The target is a DUF6504 domain-containing protein from Chloroflexota.

Target sequence, possibly a single domain: MRKKTYDEPIEVQKKRFGYFPQTFLWRGRRYDVHAVERCWTVSRGRLRRRVQRLCFRVRCAEGTFDLYQDLVGNTWHLEKVLTR

Starting nanobody, numbered sequentially along the chain: QVQLQESGGGLVQAGGSLRLSCTTSGFTSDTQVVSWFRQAPGEEREFVGAIFLVIGGPYYADSVKGRFTISRDNAKNTFYLQMNSLKTEDTAVYYCAAGRLISLKIPSPKNYDYWGQGTQVTVSS

A model of the two together, with the target as the first chain:
Amino acid sequence: MRKKTYDEPIEVQKKRFGYFPQTFLWRGRRYDVHAVERCWTVSRGRLRRRVQRLCFRVRCAEGTFDLYQDLVGNTWHLEKVLTR
Amino acid sequence: QVQLQESGGGLVQAGGSLRLSCTTSGFTSDTQVVSWFRQAPGEEREFVGAIFLVIGGPYYADSVKGRFTISRDNAKNTFYLQMNSLKTEDTAVYYCAAGRLISLKIPSPKNYDYWGQGTQVTVSS
Repeated sequence: MRKKTYDEPIEVQKKRFGYFPQTFLWRGRRYDVHAVERCWTVSRGRLRRRVQRLCFRVRCAEGTFDLYQDLVGNTWHLEKVLTR
Repeated sequence: QVQLQESGGGLVQAGGSLRLSCTTSGFTSDTQVVSWFRQAPGEEREFVGAIFLVIGGPYYADSVKGRFTISRDNAKNTFYLQMNSLKTEDTAVYYCAAGRLISLKIPSPKNYDYWGQGTQVTVSS
């Protein structure tokens, strides 16, 4: 399994059920999400009481991507591209 | 083994309120969503709402939005369906169910591998 790490902004154009990215733009290209394989959180602080990121591993026709929503700034990012 | 058991059903007058409980055990990392469904006699199971365990946020069917609330008490391994402003159309057997996110078929009963046995809610006029 190959992984390439980024930390680039994306634009989530559609969400499903209010939370899950359904369509996003990355580097000018539109990606349609067919499945959410995992979701998890990243928290900060001594007791880890504040969730900082909502993270999603999504499957598209082009491959699998790790995306996250930064809850502090309410911005979306692409973190990883995973090749199967 | 994943188990769910509903309780709290009963008879209530229209306009009234009722809270259902779904006590759970045996959840794994694959258990990512808990949902409520209801079934009236002769009908298919109808999606009521979901709570996403990692994200924590709820999602509701349009027919109950604003009247029903889903919540969770982690200390008691229990999910709640608070039903307010009840209508006779809400009469049904209510089920809680647990499933995975991977297909994002949240309103579909086929998305859920584990079901409770149901609790009857009857709303009289």

All structures and effects on binding are computed, not measured, and may be mistaken.

## Candidate 1

F52Y and V54I, in the binder's CDR2, cause a large predicted loss against the starting design. Originally, Phe52 rests against target Phe17, Tyr19 and Phe20, and Val54 against target Cys39 and Trp40. The added hydroxyl and methyl groups may crowd a close fit, but the candidate cannot be placed reliably, so its contacts are unknown.

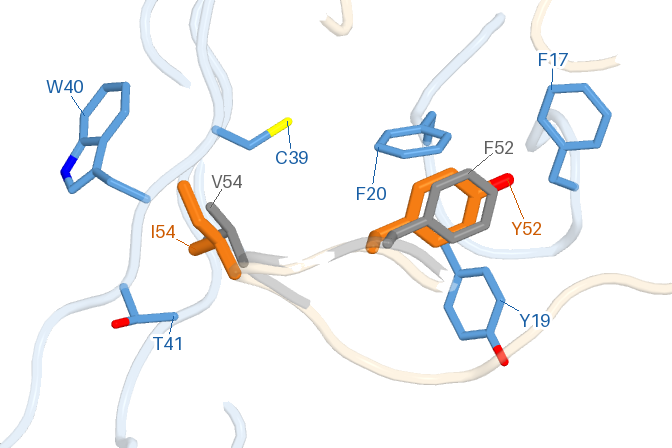
F52Y and V54I are shown with old side chains in gray, new ones in orange, and target residues, including Phe17, Tyr19, Phe20 and Trp40, in blue. The close-ups each come from a single predicted structure, whose polar contacts are dashed; a bond that most other predictions lack is treated as absent in the text.

## Candidate 2

With F52V and V54W, the modelled interface deteriorates sharply. Binder position 52 gives up the ring that met the target's aromatic patch, while position 54 becomes much bulkier. No dependable pose emerges, and either change could be responsible.

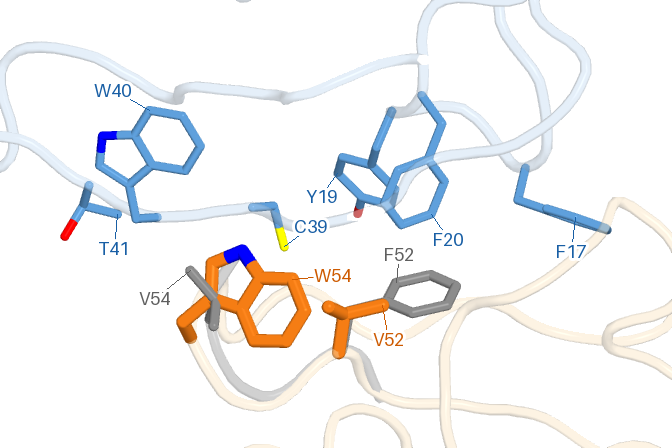
F52V and V54W are overlaid on the earlier pose near target Phe17, Tyr19, Phe20, Cys39 and Trp40.

## Candidate 3

I55T alone greatly reduces predicted binding. Ile55 in CDR2 lies against target Tyr19, Phe20 and Phe56, whereas the threonine variant finds no convincing placement. Threonine is also branched but is smaller and polar, suggesting that these rings need a more hydrophobic partner.

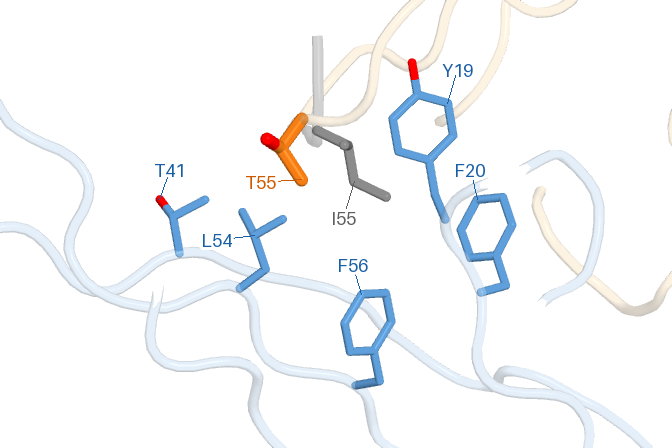
I55T is overlaid on the earlier pose beside target Tyr19, Phe20 and Phe56.

## Candidate 4

Computed binding goes down steeply with F52M, I55W, S103D and L104D. In the running best, binder Phe52 and Ile55 meet the aromatic patch, Ser103 has no lasting contact, and Leu104 in CDR3 touches target Arg16, Phe20 and Val36. Burying aspartate in place of that leucine could be costly, but the new pose is uncertain and no change is isolated.

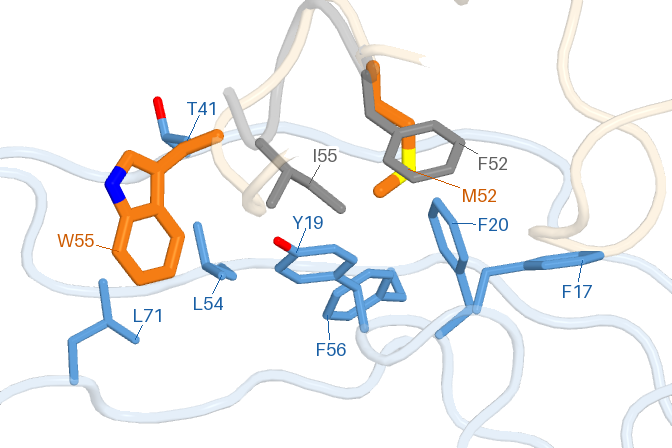
F52M and I55W are superimposed on the earlier pose with target Phe17, Tyr19, Phe20 and Phe56.

## Candidate 5

I55V, Y59R, L104Y and I106V together bring a large predicted loss. All replace binder residues that touch the aromatic patch, including Tyr59 and Ile106 on target Phe17. The shorter valines may cover it less well, although without a reliable pose the cause remains open.

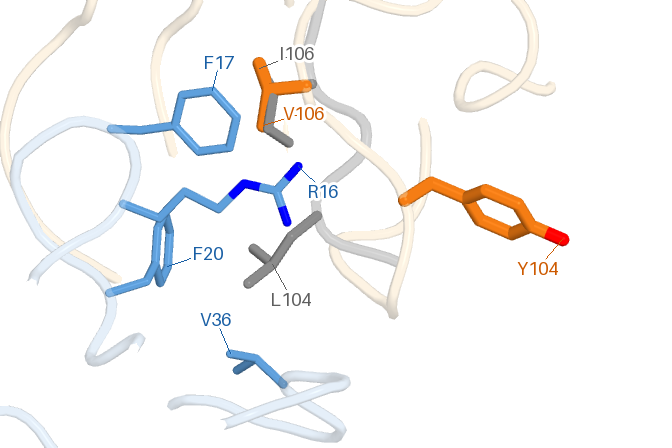
L104Y and I106V are laid onto the earlier pose near target Arg16, Phe17, Phe20 and Val36.

## Candidate 6

Pairing F52Y with I55W leaves predicted binding much reduced. Both enlarge binder side chains that share target Tyr19 and Phe20, so crowding is plausible. The new contacts are too uncertain to confirm it.

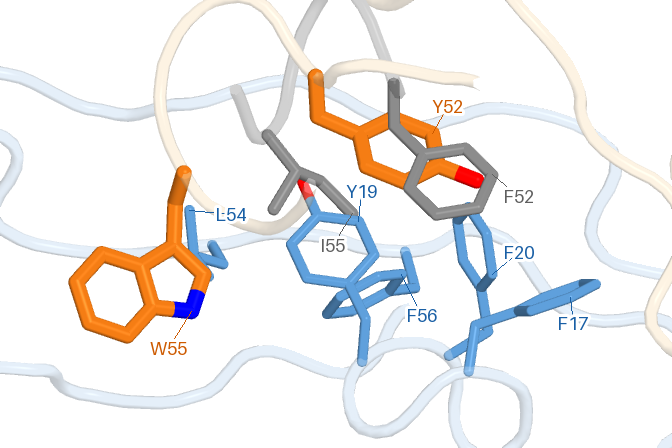
F52Y and I55W appear beside target Phe17, Tyr19, Phe20 and Phe56.

## Candidate 7

The modelled interface deteriorates severely with R100P and I106L in CDR3. Binder Arg100 has no persistent target contact, while Ile106 leans on target Phe17. Proline might distort the loop, or leucine might fit differently; no trustworthy pose distinguishes these explanations. The starting design remains the running best.

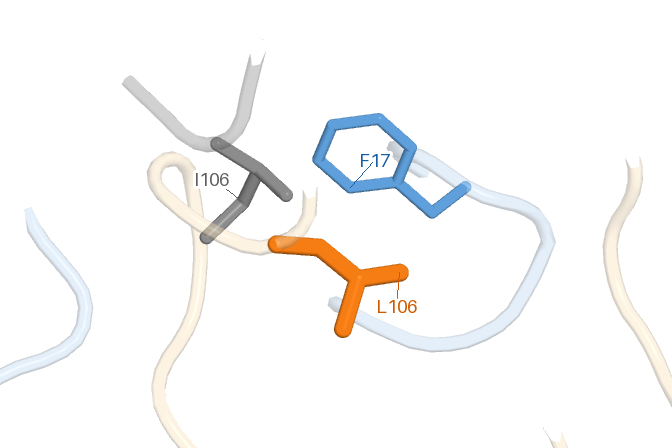
I106L is shown with target Phe17.

## Candidate 8

L101I with I106L gives a predicted gain and becomes the running best. The pose shifts: binder residue 101 leaves target Phe20 to graze Ala35, Val36 and Glu37, and residue 106 leaves target Phe17 to graze Arg16. Binder Phe52, Val54 and Pro107 lose contact with target Tyr19, Trp40 and Phe17, respectively.

In exchange, Gln32 in CDR1 gains hydrogen bonds to the backbone of target Glu37 and Cys39 and rests against Arg38. The benefit may therefore come from repositioning the binder. Because I106L is accommodated here, R100P becomes the likelier cause of the preceding loss.

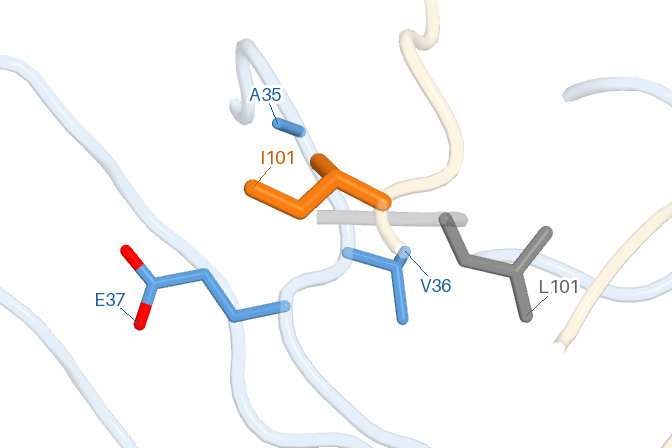
L101I is shown near target Ala35, Val36 and Glu37, with the old binder laid onto the new pose.

## Candidate 9

Q32R sends computed binding far down. The binder's glutamine hydrogen-bonds to the backbone of target Val36, Glu37 and Cys39 and touches Arg38; arginine keeps only the Glu37 bond. An amide both donates and accepts hydrogen bonds, which probably suits this strand better than a longer side chain that only donates. Binder Pro107 regains target Phe17 without offsetting the loss.

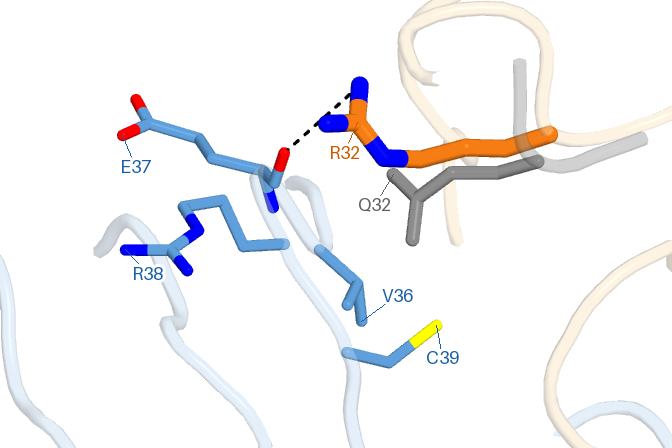
Q32R is shown along target Val36, Glu37, Arg38 and Cys39.

## Candidate 10

A large predicted loss follows Y59T, R100S, I101L and I102P. Binder Ile102 contacts target Phe17 and Phe20 and makes a backbone-to-backbone hydrogen bond with Val36. Proline, which lacks a backbone NH, merely brushes Val36, making it a plausible but unproven cause.

Binder Thr59 still meets target Phe17, while positions 100 and 101 have only faint contacts to lose. Elsewhere, binder Gln32 loses its bond to target Glu37, and Leu104 separates from target Gln22.

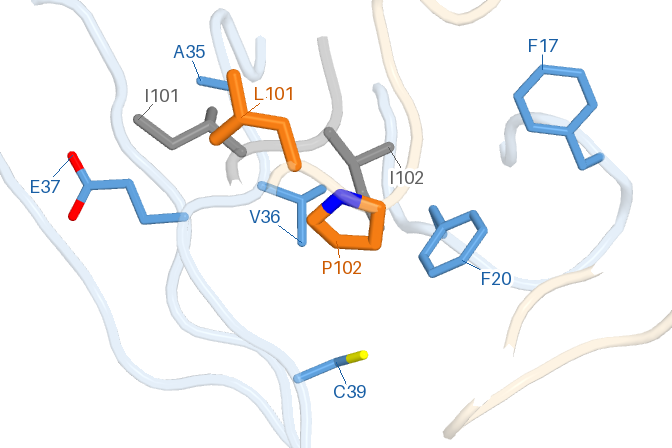
I101L and I102P appear with target Phe17, Phe20, Val36 and Glu37.

## Candidate 11

With P58K, G99S, L104Y and S108D, the modelled interface improves, and all are carried forward. Binder Leu104 already contacts target Arg16, Phe17, Phe20, Gln22, Val33, His34 and Val36. Tyrosine gives up Phe17 and a hydrogen bond to Gln22, but reaches target Pro21 and Ala35 and hydrogen-bonds to the Pro21 backbone. L104Y also occurs in candidate 5, so its effect may depend on the pose or be outweighed there.

Unlike the proline it replaces, binder Lys58 forms a backbone hydrogen bond to target Tyr19; Ser99 and Asp108 make no stable contact. Binder Phe52 and Val54 recover target Tyr19 and Trp40, Ile55 trades target Cys39 and Thr41 for Phe20, and Gln32 loses its bond to target Glu37.

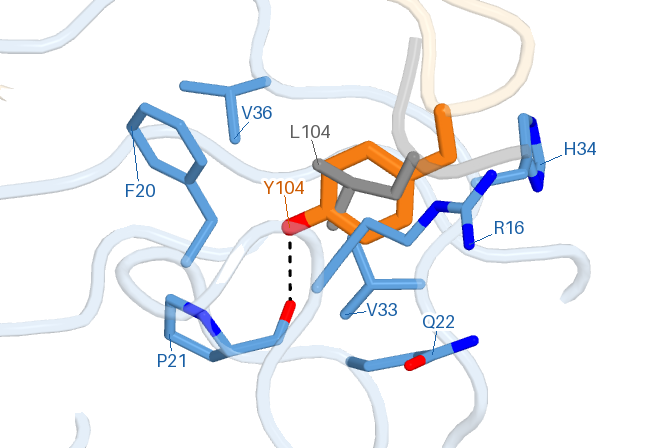
L104Y is shown among target Arg16, Phe20, Pro21, Gln22 and His34.

## Candidate 12

Predicted binding is improved by P109G, which joins the running best. Neither residue at this CDR3 position steadily touches the target, so direct contacts do not explain the gain. Glycine may relax the loop, consistent with nearby Pro107 returning to target Phe17.

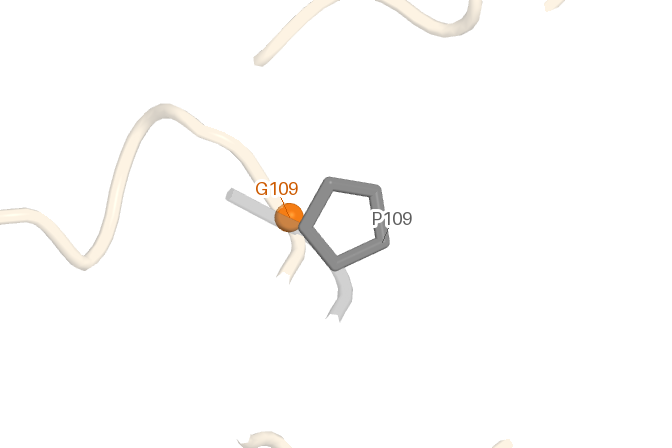
P109G is shown with no target residue close enough to draw.

## Candidate 13

Q32S, Y59V, I101V and S103D leave predicted binding essentially unchanged and are not retained. Binder Ser32 loses glutamine's bond to target Cys39, but the valines at 59 and 101 preserve contact with target Phe17 and Glu37, respectively, and position 103 stays peripheral. Gln32 may matter less in this pose, or the other changes may compensate.

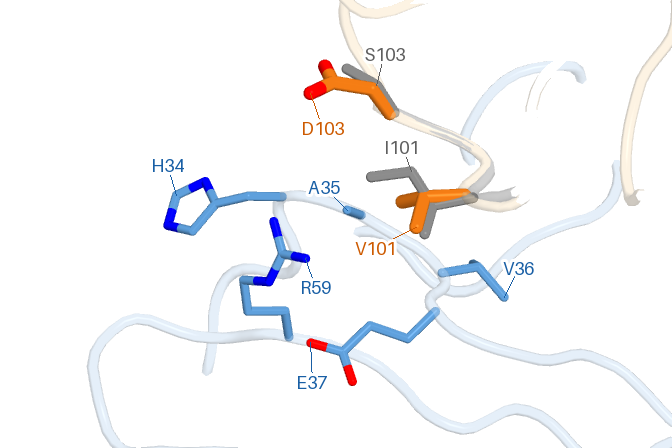
I101V and S103D appear near target His34, Ala35, Glu37 and Arg59.

## Candidate 14

Computed binding goes down with Y104N. Binder Tyr104 spans a broad surface and hydrogen-bonds to target Arg16, Pro21 and His34, whereas asparagine only skims Arg16 and His34. This isolated change suggests that a small polar side chain cannot fill the site.

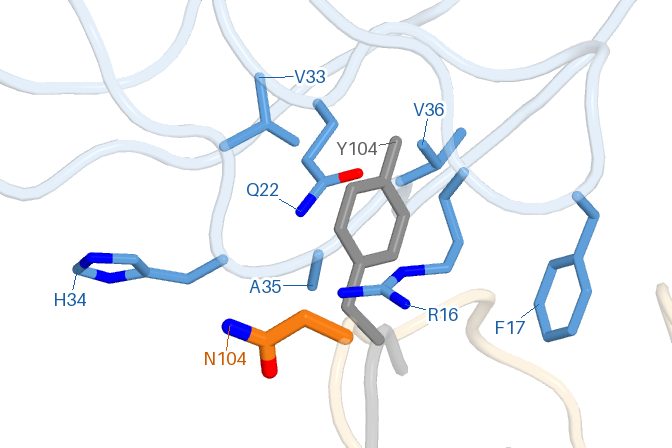
Y104N is shown with target Arg16, Gln22, His34 and Val36.

## Candidate 15

K58L makes little difference to predicted binding, and the running best keeps lysine. Both residues hydrogen-bond to target Tyr19 through their backbone, so the positive charge appears dispensable.

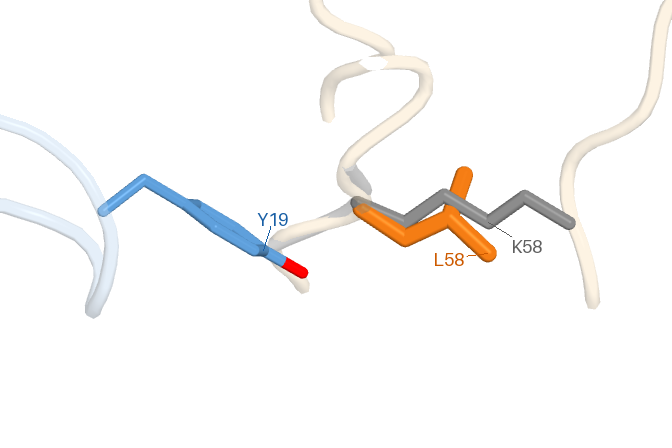
K58L is shown beside target Tyr19.

## Candidate 16

K58A and Y104L produce a predicted loss. Binder Ala58 retains only a glancing contact with target Tyr19. Leu104 keeps the backbone bonds to target Arg16 and His34 and picks up Phe17, but loses Pro21 and Ala35. Binder Ile102 and Leu106 also lose packing against target Val36 and Phe17, respectively, while Ile55 gains target Cys39. Removing the tyrosine probably contributes, as in candidate 14, though K58A may too.

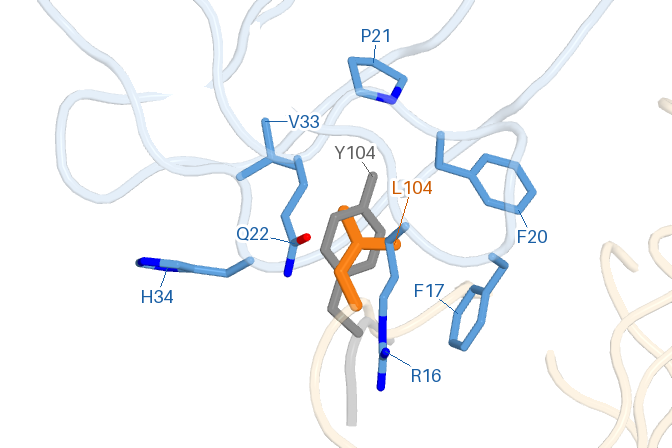
Y104L appears among target Arg16, Phe17, Phe20, Pro21 and His34.

## Final design and target preferences

Candidate 12 is the overall best, carrying P58K, G99S, L101I, L104Y, I106L, S108D and P109G. Its interface is modelled with confidence, and predicted binding is greatly improved over the start.

Final sequence: QVQLQESGGGLVQAGGSLRLSCTTSGFTSDTQVVSWFRQAPGEEREFVGAIFLVIGGKYYADSVKGRFTISRDNAKNTFYLQMNSLKTEDTAVYYCAASRIISYKLPDGKNYDYWGQGTQVTVSS

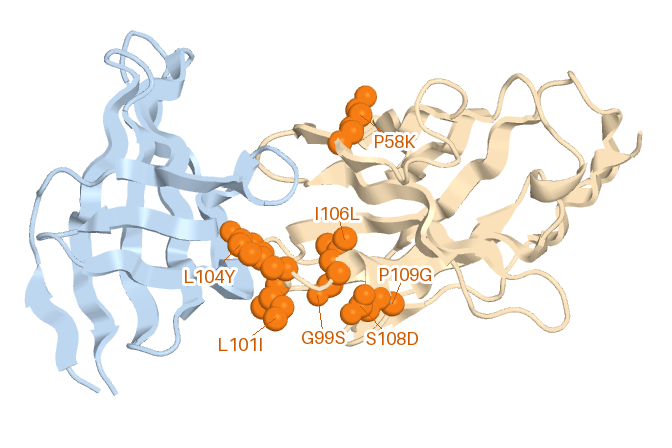
The final complex shows the target in pale blue and the binder in pale orange, with side chains that differ from the start as orange spheres.

The predictions favor hydrophobic coverage of target Phe17, Tyr19 and Phe20 by binder Phe52, Ile55, Tyr59, Ile102, Leu106 and Pro107, with Val54 against target Cys39 and Trp40. They also favor backbone pairing of binder residues 102 and 104 with target Val36 and His34, and a tyrosine at 104 that reaches target Pro21. Glycine is preferred to proline at binder position 109, position 58 accepts lysine or leucine, and valines at 59 and 101 are tolerated in the combination tried.

Isolated changes argue against threonine at binder position 55, arginine at 32 and asparagine at 104. Less certainly, combined changes argue against replacing Phe52, enlarging residues 54 or 55, placing aspartate at 104, or introducing proline at 100 or 102.